Side-chain replacements in a minibinder against a Hymenobacter lipocalin-like protein

A binding site made of beta strands and loops, with aromatic rings lying among charged and polar groups, poses a mixed chemical problem. A partner must cover the rings while replacing the hydrogen bonds that nearby groups would otherwise make with water. Here the target is a lipocalin-like domain-containing protein from Hymenobacter, and the binder is a helical protein of 68 residues. All structures and outcomes below are computed, and none comes from a binding measurement.

Target sequence: MKYLYTTSLLSAALLLTSCGKDSPQPEPQLQGRWHAVSNTAYNFSASGQLISQEETPDNSYYLVITPDSMHYRDIRDGNSWGSNAYTRQGQEISYGRARATIIELTDHTLSLRFQDTGRTPGMPYQEVEDHYSR

Starting binder: SPDLRRRLRRLFRALGFGPPGGLSFENVDEDALEAAAEEAARGVRSGELSQEEAYERFRAAYERLARQ

Modelled complex:
């Protein structure tokens, strides 16, 4: 009785949530306005060994993420630095020719780690993780 | 050179590229390199260049300036 009653209530809740996104979102939203805080550069040898890393403060811009694009804007005057379409599959982002991984996403924090687009076999390369807050 | 790397990273993000971390700026005319990046950016913004064409033009300019 109690188990069957509980299952019935759960099924009804599932039907209600399938009508749209009226229910609470348990997952933080990628979309929004994100203020740049810093970035971490990871420097690798040609063989893929981590040589060094450094974190640099950088609050000179903010990032506006819409459903289908990312927009970089100057923090001082809001002038556009540029924008591109993006797609997301899981934690992987494609933004123009760039590939990035969502390393952290909370209601207040976003970290995006970009691969080196110009990586050349046999050469050192870099990955850069941008850190944002809102 | 840290200033240039920061400015190029900003332009690269605007163009939809990853960081220029694999590029050495040693013995490279930094003003000419930045000018090449800015020209590629103008081409993308105007619609004259695809992102791929802009990257190829920038990379070709870099290789000429870096002289191996």
């Amino acid at each position: 009785m109690k188990y069957l009653y509980t299952t019935s209530l759960l099924s009804a809740a599932l039907l209600l949530t399938s009508c749209g996104k009226d229910s609470p979102q348990p997952e933080p939203q990628l979309q929004g306005r994100w203020h740049a805080v810093s970035n971490t550069a990871y420097n690798f040898s040609a063989s893929g060994q981590l040589i060094s890393q450094e974190e640099t403060p950088d609050n000179s811009y903010y990032l506006v993420i819409t459903p289908d694009s990312m927009h970089y804007r100057d923090i001082r005057d809001g002038n556009s630095w540029g924008s591109n379409a993006y797609t997301r599959q899981g934690q992987e982002i494609s933004y123009g020719r760039a590939r990035a991984t969502i390393i952290e996403l909370t209601d207040h924090t976003l970290s995006l780690r970009f691969q080196d687009t110009g990586r050349t076999p046999g050469m050192p390369y870099q990955e850069v993780e941008d850190h944002y807050s809102r | 050179s840290p200033d240039l790397r920061r400015r190029l990273r900003r332009l690269f993000r605007a163009l939809g590229f990853g960081p220029p971390g694999g590029l050495s700026f040693e013995n490279v005319d930094e003003d000419a390199l930045e000018a090449a990046a800015e020209e590629a950016a103008r081409g993308v913004r105007s619609g004259e260049l695809s992102q791929e064409e802009a990257y190829e033009r920038f990379r070709a300019a870099y290789e000429r300036l870096a002289r191996q």

The binder initially meets the target through its first helix, the loop that follows, and part of its third helix. Each variant is made from, and compared with, the best design so far, called the parent.

The first variant is F17Y, in the binder's loop, where the phenylalanine rests against target R97. The predicted effect on binding is neutral, and the parent is kept. Tyrosine retains R97 and reaches target T117, while binder Y55 loses T117, so one contact may simply substitute for the other.

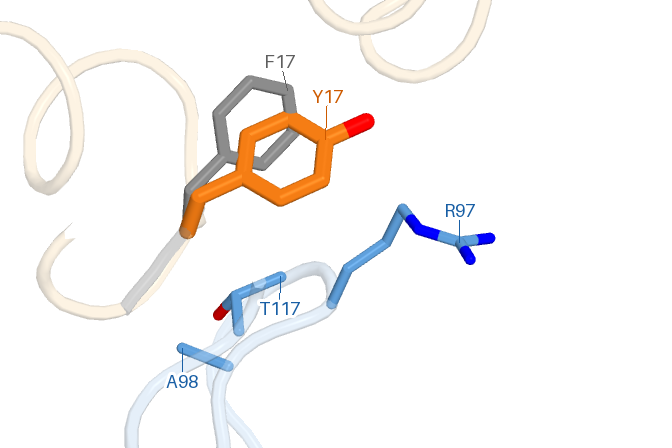
F17Y beside target R97, A98 and T117, with the old side chain gray, the new one orange and target residues blue. In every panel, a dashed line is a polar contact in that particular model; the text follows the consensus of the predictions, so the two can differ.

G22W+Y55K alters a loop glycine whose backbone hydrogen-bonds to target D116 and a third-helix tyrosine lying against target R97 and T117. Predicted recognition is much poorer. No reliable bound arrangement emerges. Tryptophan may crowd the loop, or lysine may be repelled by R97, but the two effects cannot be separated.

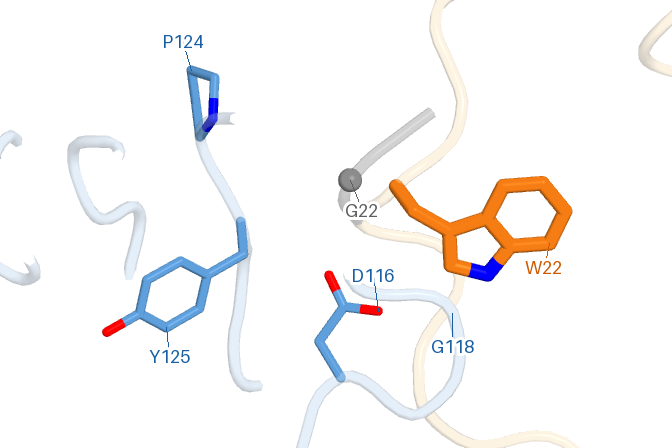
G22W with target D116, G118, P124 and Y125.

F17Q+Y55H replaces both binder rings that lie against target R97. The pair disfavors binding in the model. Glutamine only grazes R97, A98 and T117, and histidine makes no lasting contact. An arginine's flat guanidinium and aliphatic stem both pack well against large rings, and these more polar replacements probably cover them less well.

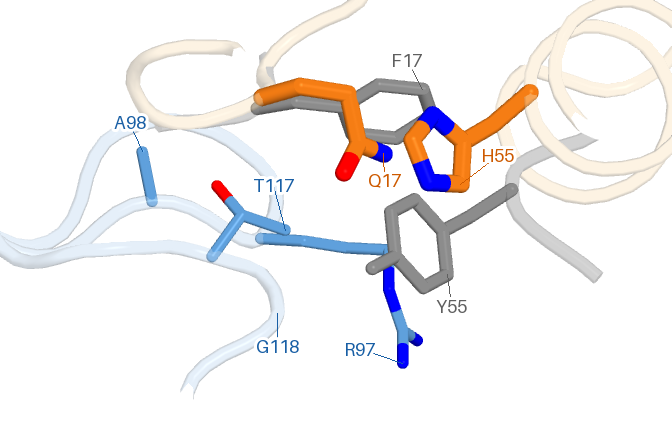
F17Q+Y55H with target R97, A98, T117 and G118.

R13Y+A14N falls in the first helix. R13 lies on target Y72, forms a salt bridge with D130 and bonds through its backbone to Y95, while A14 touches target W81 and makes a backbone bond to N84. The computed effect is neutral, so the parent stands. Tyrosine keeps Y72 and hydrogen-bonds to D130, and asparagine bonds to the W81 backbone. Binder R9 takes over the salt bridge, which may offset the lost charge, though the loop sheds some contacts.

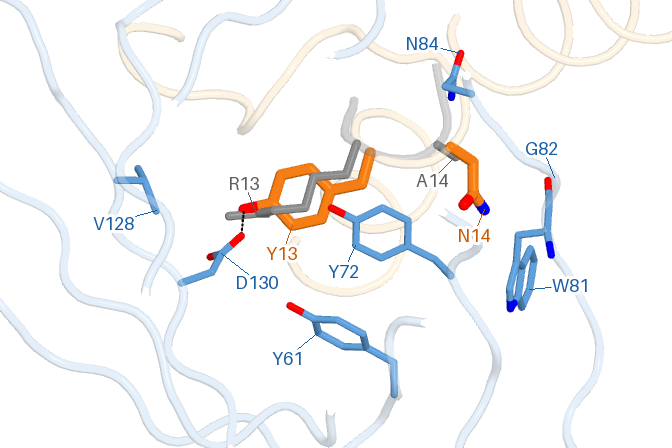
R13Y+A14N with target Y61, Y72, W81, N84 and D130.

F17Q+G22A+Y55E changes the two rings on target R97 and the glycine bonded to target D116. Recognition is predicted to be poorer, and the model finds no dependable placement for the binder. Glutamate could in principle pair with R97, but any such attraction seems insufficient to make up for the combined changes.

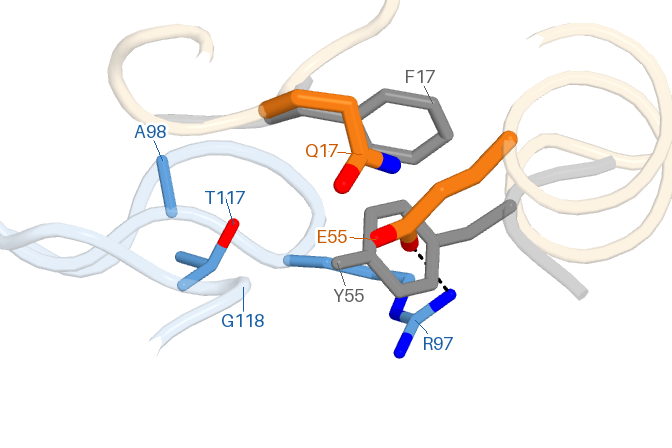
Y55E and F17Q with target R97, A98, T117 and G118.

R13K+P20I exchanges the arginine on target Y72 and D130, along with a loop proline that has no stable contact. This combination favors predicted binding and becomes the parent. Lysine keeps the arginine's partners and adds target Y61, while isoleucine touches target G118. New backbone hydrogen bonds link binder P19 to target T117 and binder G21 to target D116. A slimmer cation may fit better among the rings, or removing proline may let the loop settle.

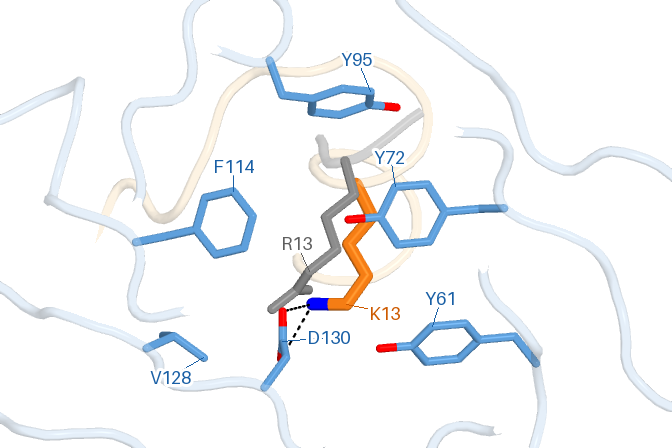
R13K with target Y61, Y72, Y95, F114 and D130.

L15I concerns a first-helix leucine that only brushes target N84. The predicted effect is an improvement, and the replacement is carried forward. Isoleucine makes no more contact than leucine did, but binder K13 now hydrogen-bonds to target Y61, and binder P19 reaches target Q126 and E127, while I20 leaves G118. The benefit is probably indirect, with branching near the backbone adjusting how the helix leads into the loop.

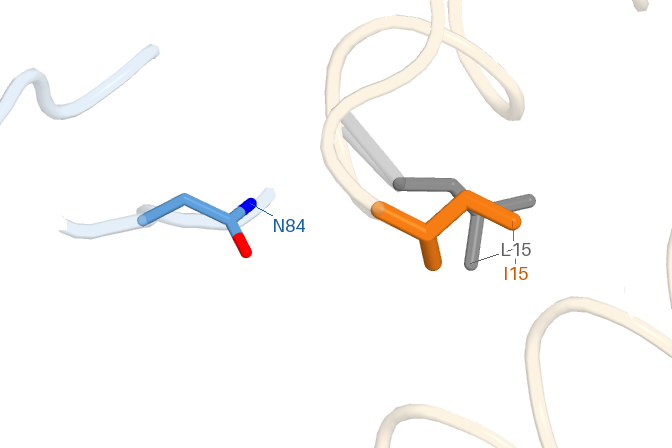
L15I beside target N84.

F17I+G21S+S24D changes three loop positions. F17 now touches target R97 and T117, G21 bonds through its backbone to target D116, and S24 has no regular partner. Predicted recognition is intact but no better, and the parent remains. Isoleucine keeps only T117, serine adds a bond to D116 and touches target Y125, and aspartate stays unengaged. Losses elsewhere, including the salt bridge from binder R9 to target D130, may cancel the gains.

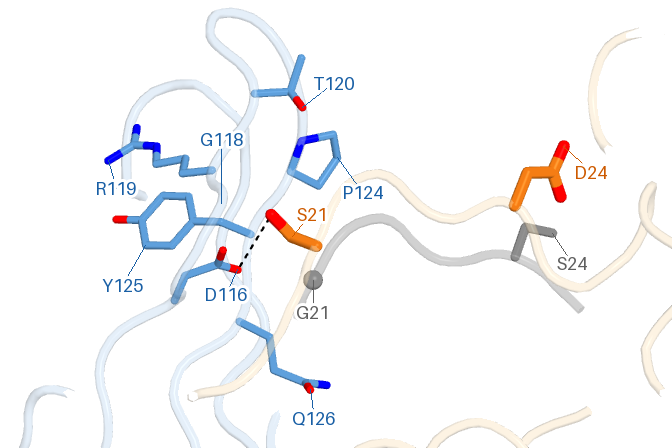
G21S and S24D with target D116, G118, P124, Y125 and Q126.

A14V+F17M+G21S alters the alanine at target W81 and N84, the ring on R97 and T117, and the glycine at D116. Together they disfavor binding in the prediction. Valine keeps W81 but loses the backbone bond to N84, methionine touches only T117, and serine again bonds to D116. Binder K13 loses its bonds to target Y61 and Y95. A branched residue at 14 may unsettle the helix end, although valine is not tested alone.

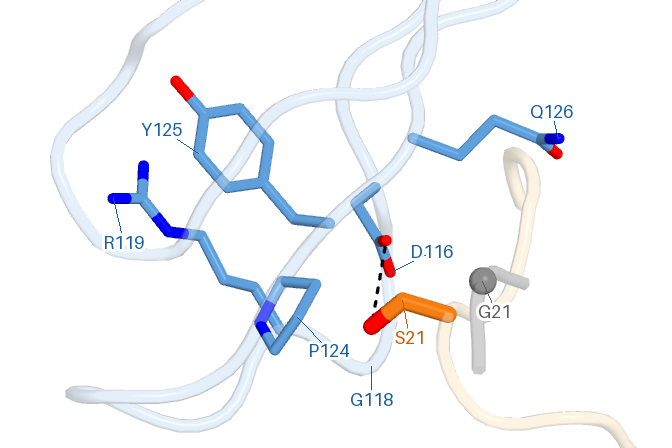
G21S with target D116, G118, P124, Y125 and Q126.

F17Y+E52W involves the ring on target R97 and T117 and a third-helix glutamate, initially salt-bridged to R97 but only just touching it in this parent. The modelled effect on binding is a large reduction. Both new rings contact R97, and tyrosine hydrogen-bonds to it, yet binder Q51 and Y55 lose contacts. Since F17Y was neutral in an earlier parent, suspicion falls on tryptophan, which adds bulk and removes a countercharge for the arginine.

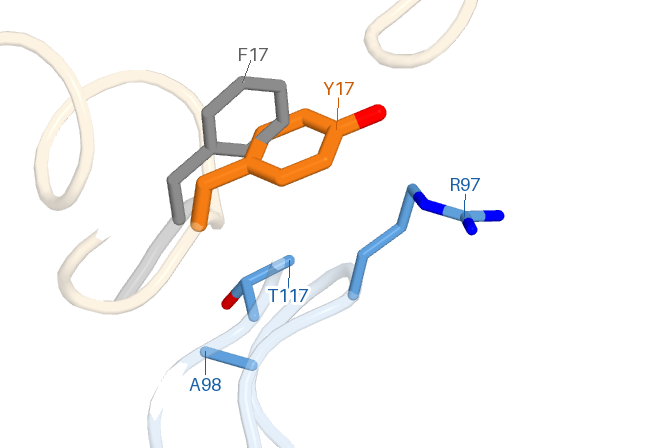
F17Y with target R97, A98 and T117.

R6Q+F17I+R42E replaces a first-helix arginine that skims target D58, the ring on R97 and T117, and a second-helix arginine without a steady partner. Predicted recognition is better, making this the parent. Glutamine hydrogen-bonds to target N39 and T56, isoleucine touches T117, and glutamate makes no stable contact. Binder R10 gains a salt bridge with D58 and packs against target Y61. A neutral amide plausibly suits these uncharged polar strand residues, though the credit belongs to the set.

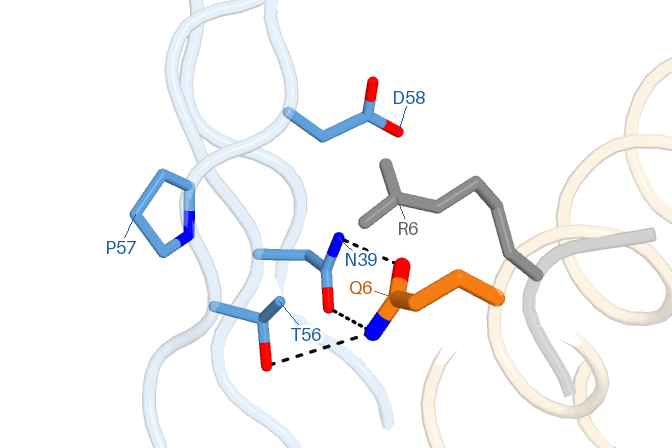
R6Q with target N39, T56, P57 and D58.

G18S adds a small side chain to a loop glycine whose backbone bonds to target T117. This strongly disfavors predicted binding. The bond disappears, serine makes only glancing contacts, and neighboring binder I17 also loses T117. Because the replacement stands alone, the loss can be assigned to it. The loop probably needs either the close approach or the unusual backbone angles that glycine permits.

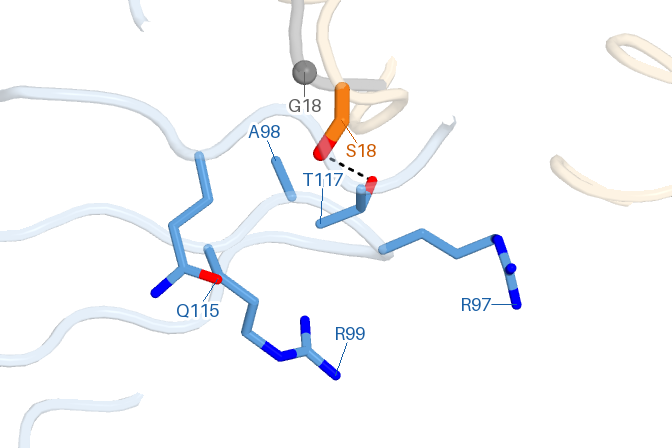
G18S with target R97, A98, Q115 and T117.

P19A+R45E changes a loop proline that packs against target F114, Q115, E127 and V128 and bonds through its backbone to T117, together with a second-helix arginine at the fringe of target W81. The expected effect on binding is a large reduction. Alanine keeps V128 and a backbone bond to T117 but loses the other packing, while glutamate remains marginal. An underfilled site at 19 is the likelier cause, though the charge reversal may contribute.

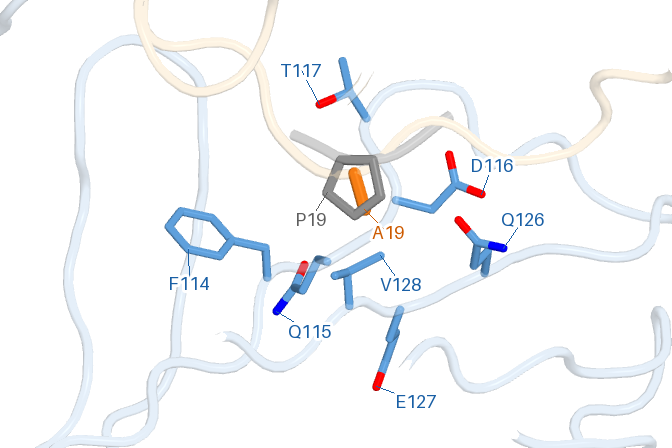
P19A with target F114, Q115, T117, E127 and V128.

R9W+G16R+E52Y replaces an arginine lying on target V128, a loop glycine bonded to the backbone of target R97 and A98, and the glutamate again paired with R97. Computed recognition is far poorer. The binder adopts a different orientation, with tryptophan at target D58, arginine at Y72, F114 and D130, and tyrosine near P124 through Q126. These contacts look reasonable individually but apparently cannot compensate for abandoning the original fit.

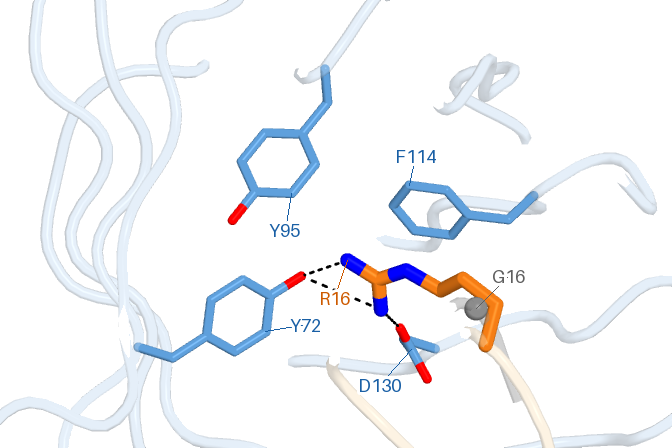
G16R with target Y72, Y95, F114 and D130, the old binder superimposed on the new pose.

P2R lies at the start of the first helix, where proline has no persistent target contact. Its predicted influence on binding is neutral, and it is not retained. Arginine forms a salt bridge with target E54, while binder P19 loses a backbone bond to T117. An ion pair at the rim probably gains little because water already solvates both charges well.

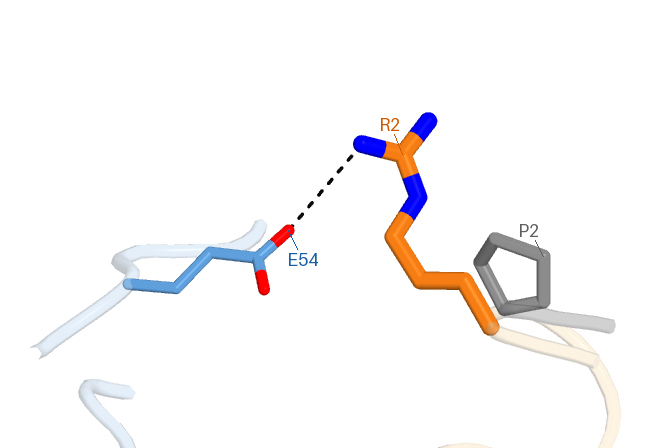
P2R beside target E54.

G16V+G21L replaces two loop glycines, the first bonded to the backbone of target R97 and A98, the second to target D116. The predicted effect on binding is a large reduction. The binder shifts, valine finds no steady partner, and leucine only grazes target Q126 and V128. Position 21 accepted serine in a neutral variant, whereas both variants altering G16 move the binder, suggesting that this glycine helps fix its placement.

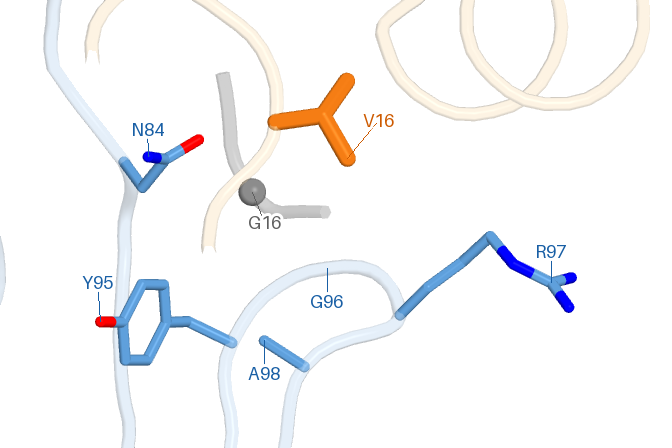
G16V with target N84, Y95, G96, R97 and A98.

P19H+Q51S changes the proline on target F114, Q115, E127 and V128 and a third-helix glutamine that bonds to target N84 and touches R97. Predicted recognition is better, and both replacements are kept. Histidine preserves the backbone bonds to T117, packs against D116, Q126, E127 and V128, and hydrogen-bonds to Q126, as binder R9 now does too. Serine makes little contact. The imidazole may both fill the site and satisfy its polar edge, although its share is not isolated.

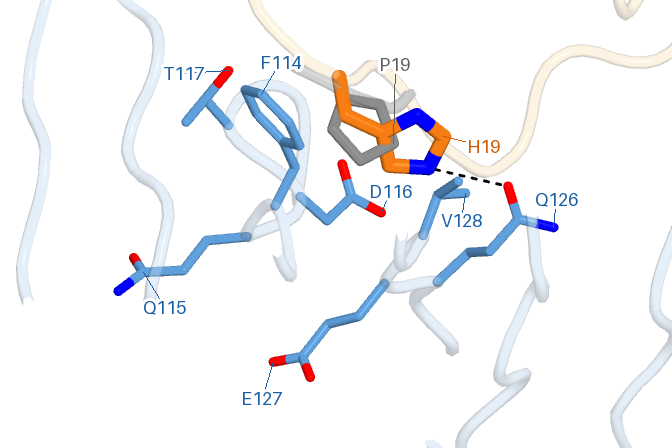
P19H with target F114, D116, T117, Q126, E127 and V128.

This variant is the best design overall. It carries R6Q+R13K+L15I+F17I+P19H+P20I+R42E+Q51S, has a confidently modelled interface, and is predicted to bind far better than the starting binder.

Final binder: SPDLRQRLRRLFKAIGIGHIGGLSFENVDEDALEAAAEEAAEGVRSGELSSEEAYERFRAAYERLARQ

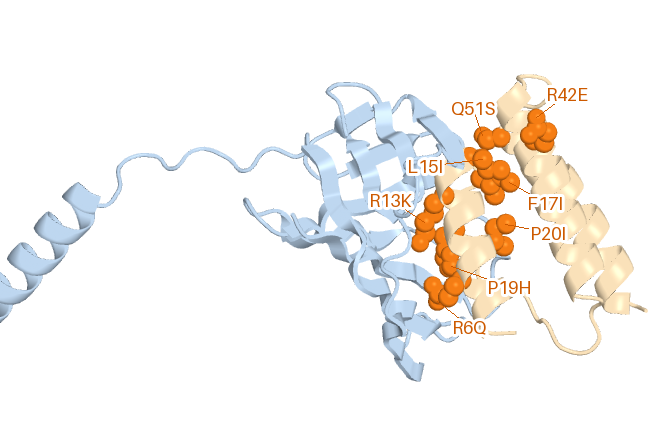
The final complex, with the target pale blue, the binder pale orange and side chains that differ from the start as orange spheres.

For this target, the predictions favor a first helix with an amide at 6 facing N39 and T56, arginines at 9 and 10 near V128 and D58, lysine at 13 between the target's aromatic rings and D130, and alanine at 14 against W81. Isoleucine is preferred to leucine at 15, apparently for an indirect reason.

In the loop, they favor glycine at 18 and probably at 16, allowing backbone hydrogen bonds to the target. Position 17 accepts an aromatic ring or isoleucine, and position 19 is best served by a ring, with histidine also able to bond to target Q126. On the third helix, glutamate at 52 and tyrosine at 55 complement target R97. The changes to avoid, mostly inferred from combined replacements, are bulk at the loop glycines, shrinking residue 19, aromatic residues at 52, and polar or charged substitutes for Y55.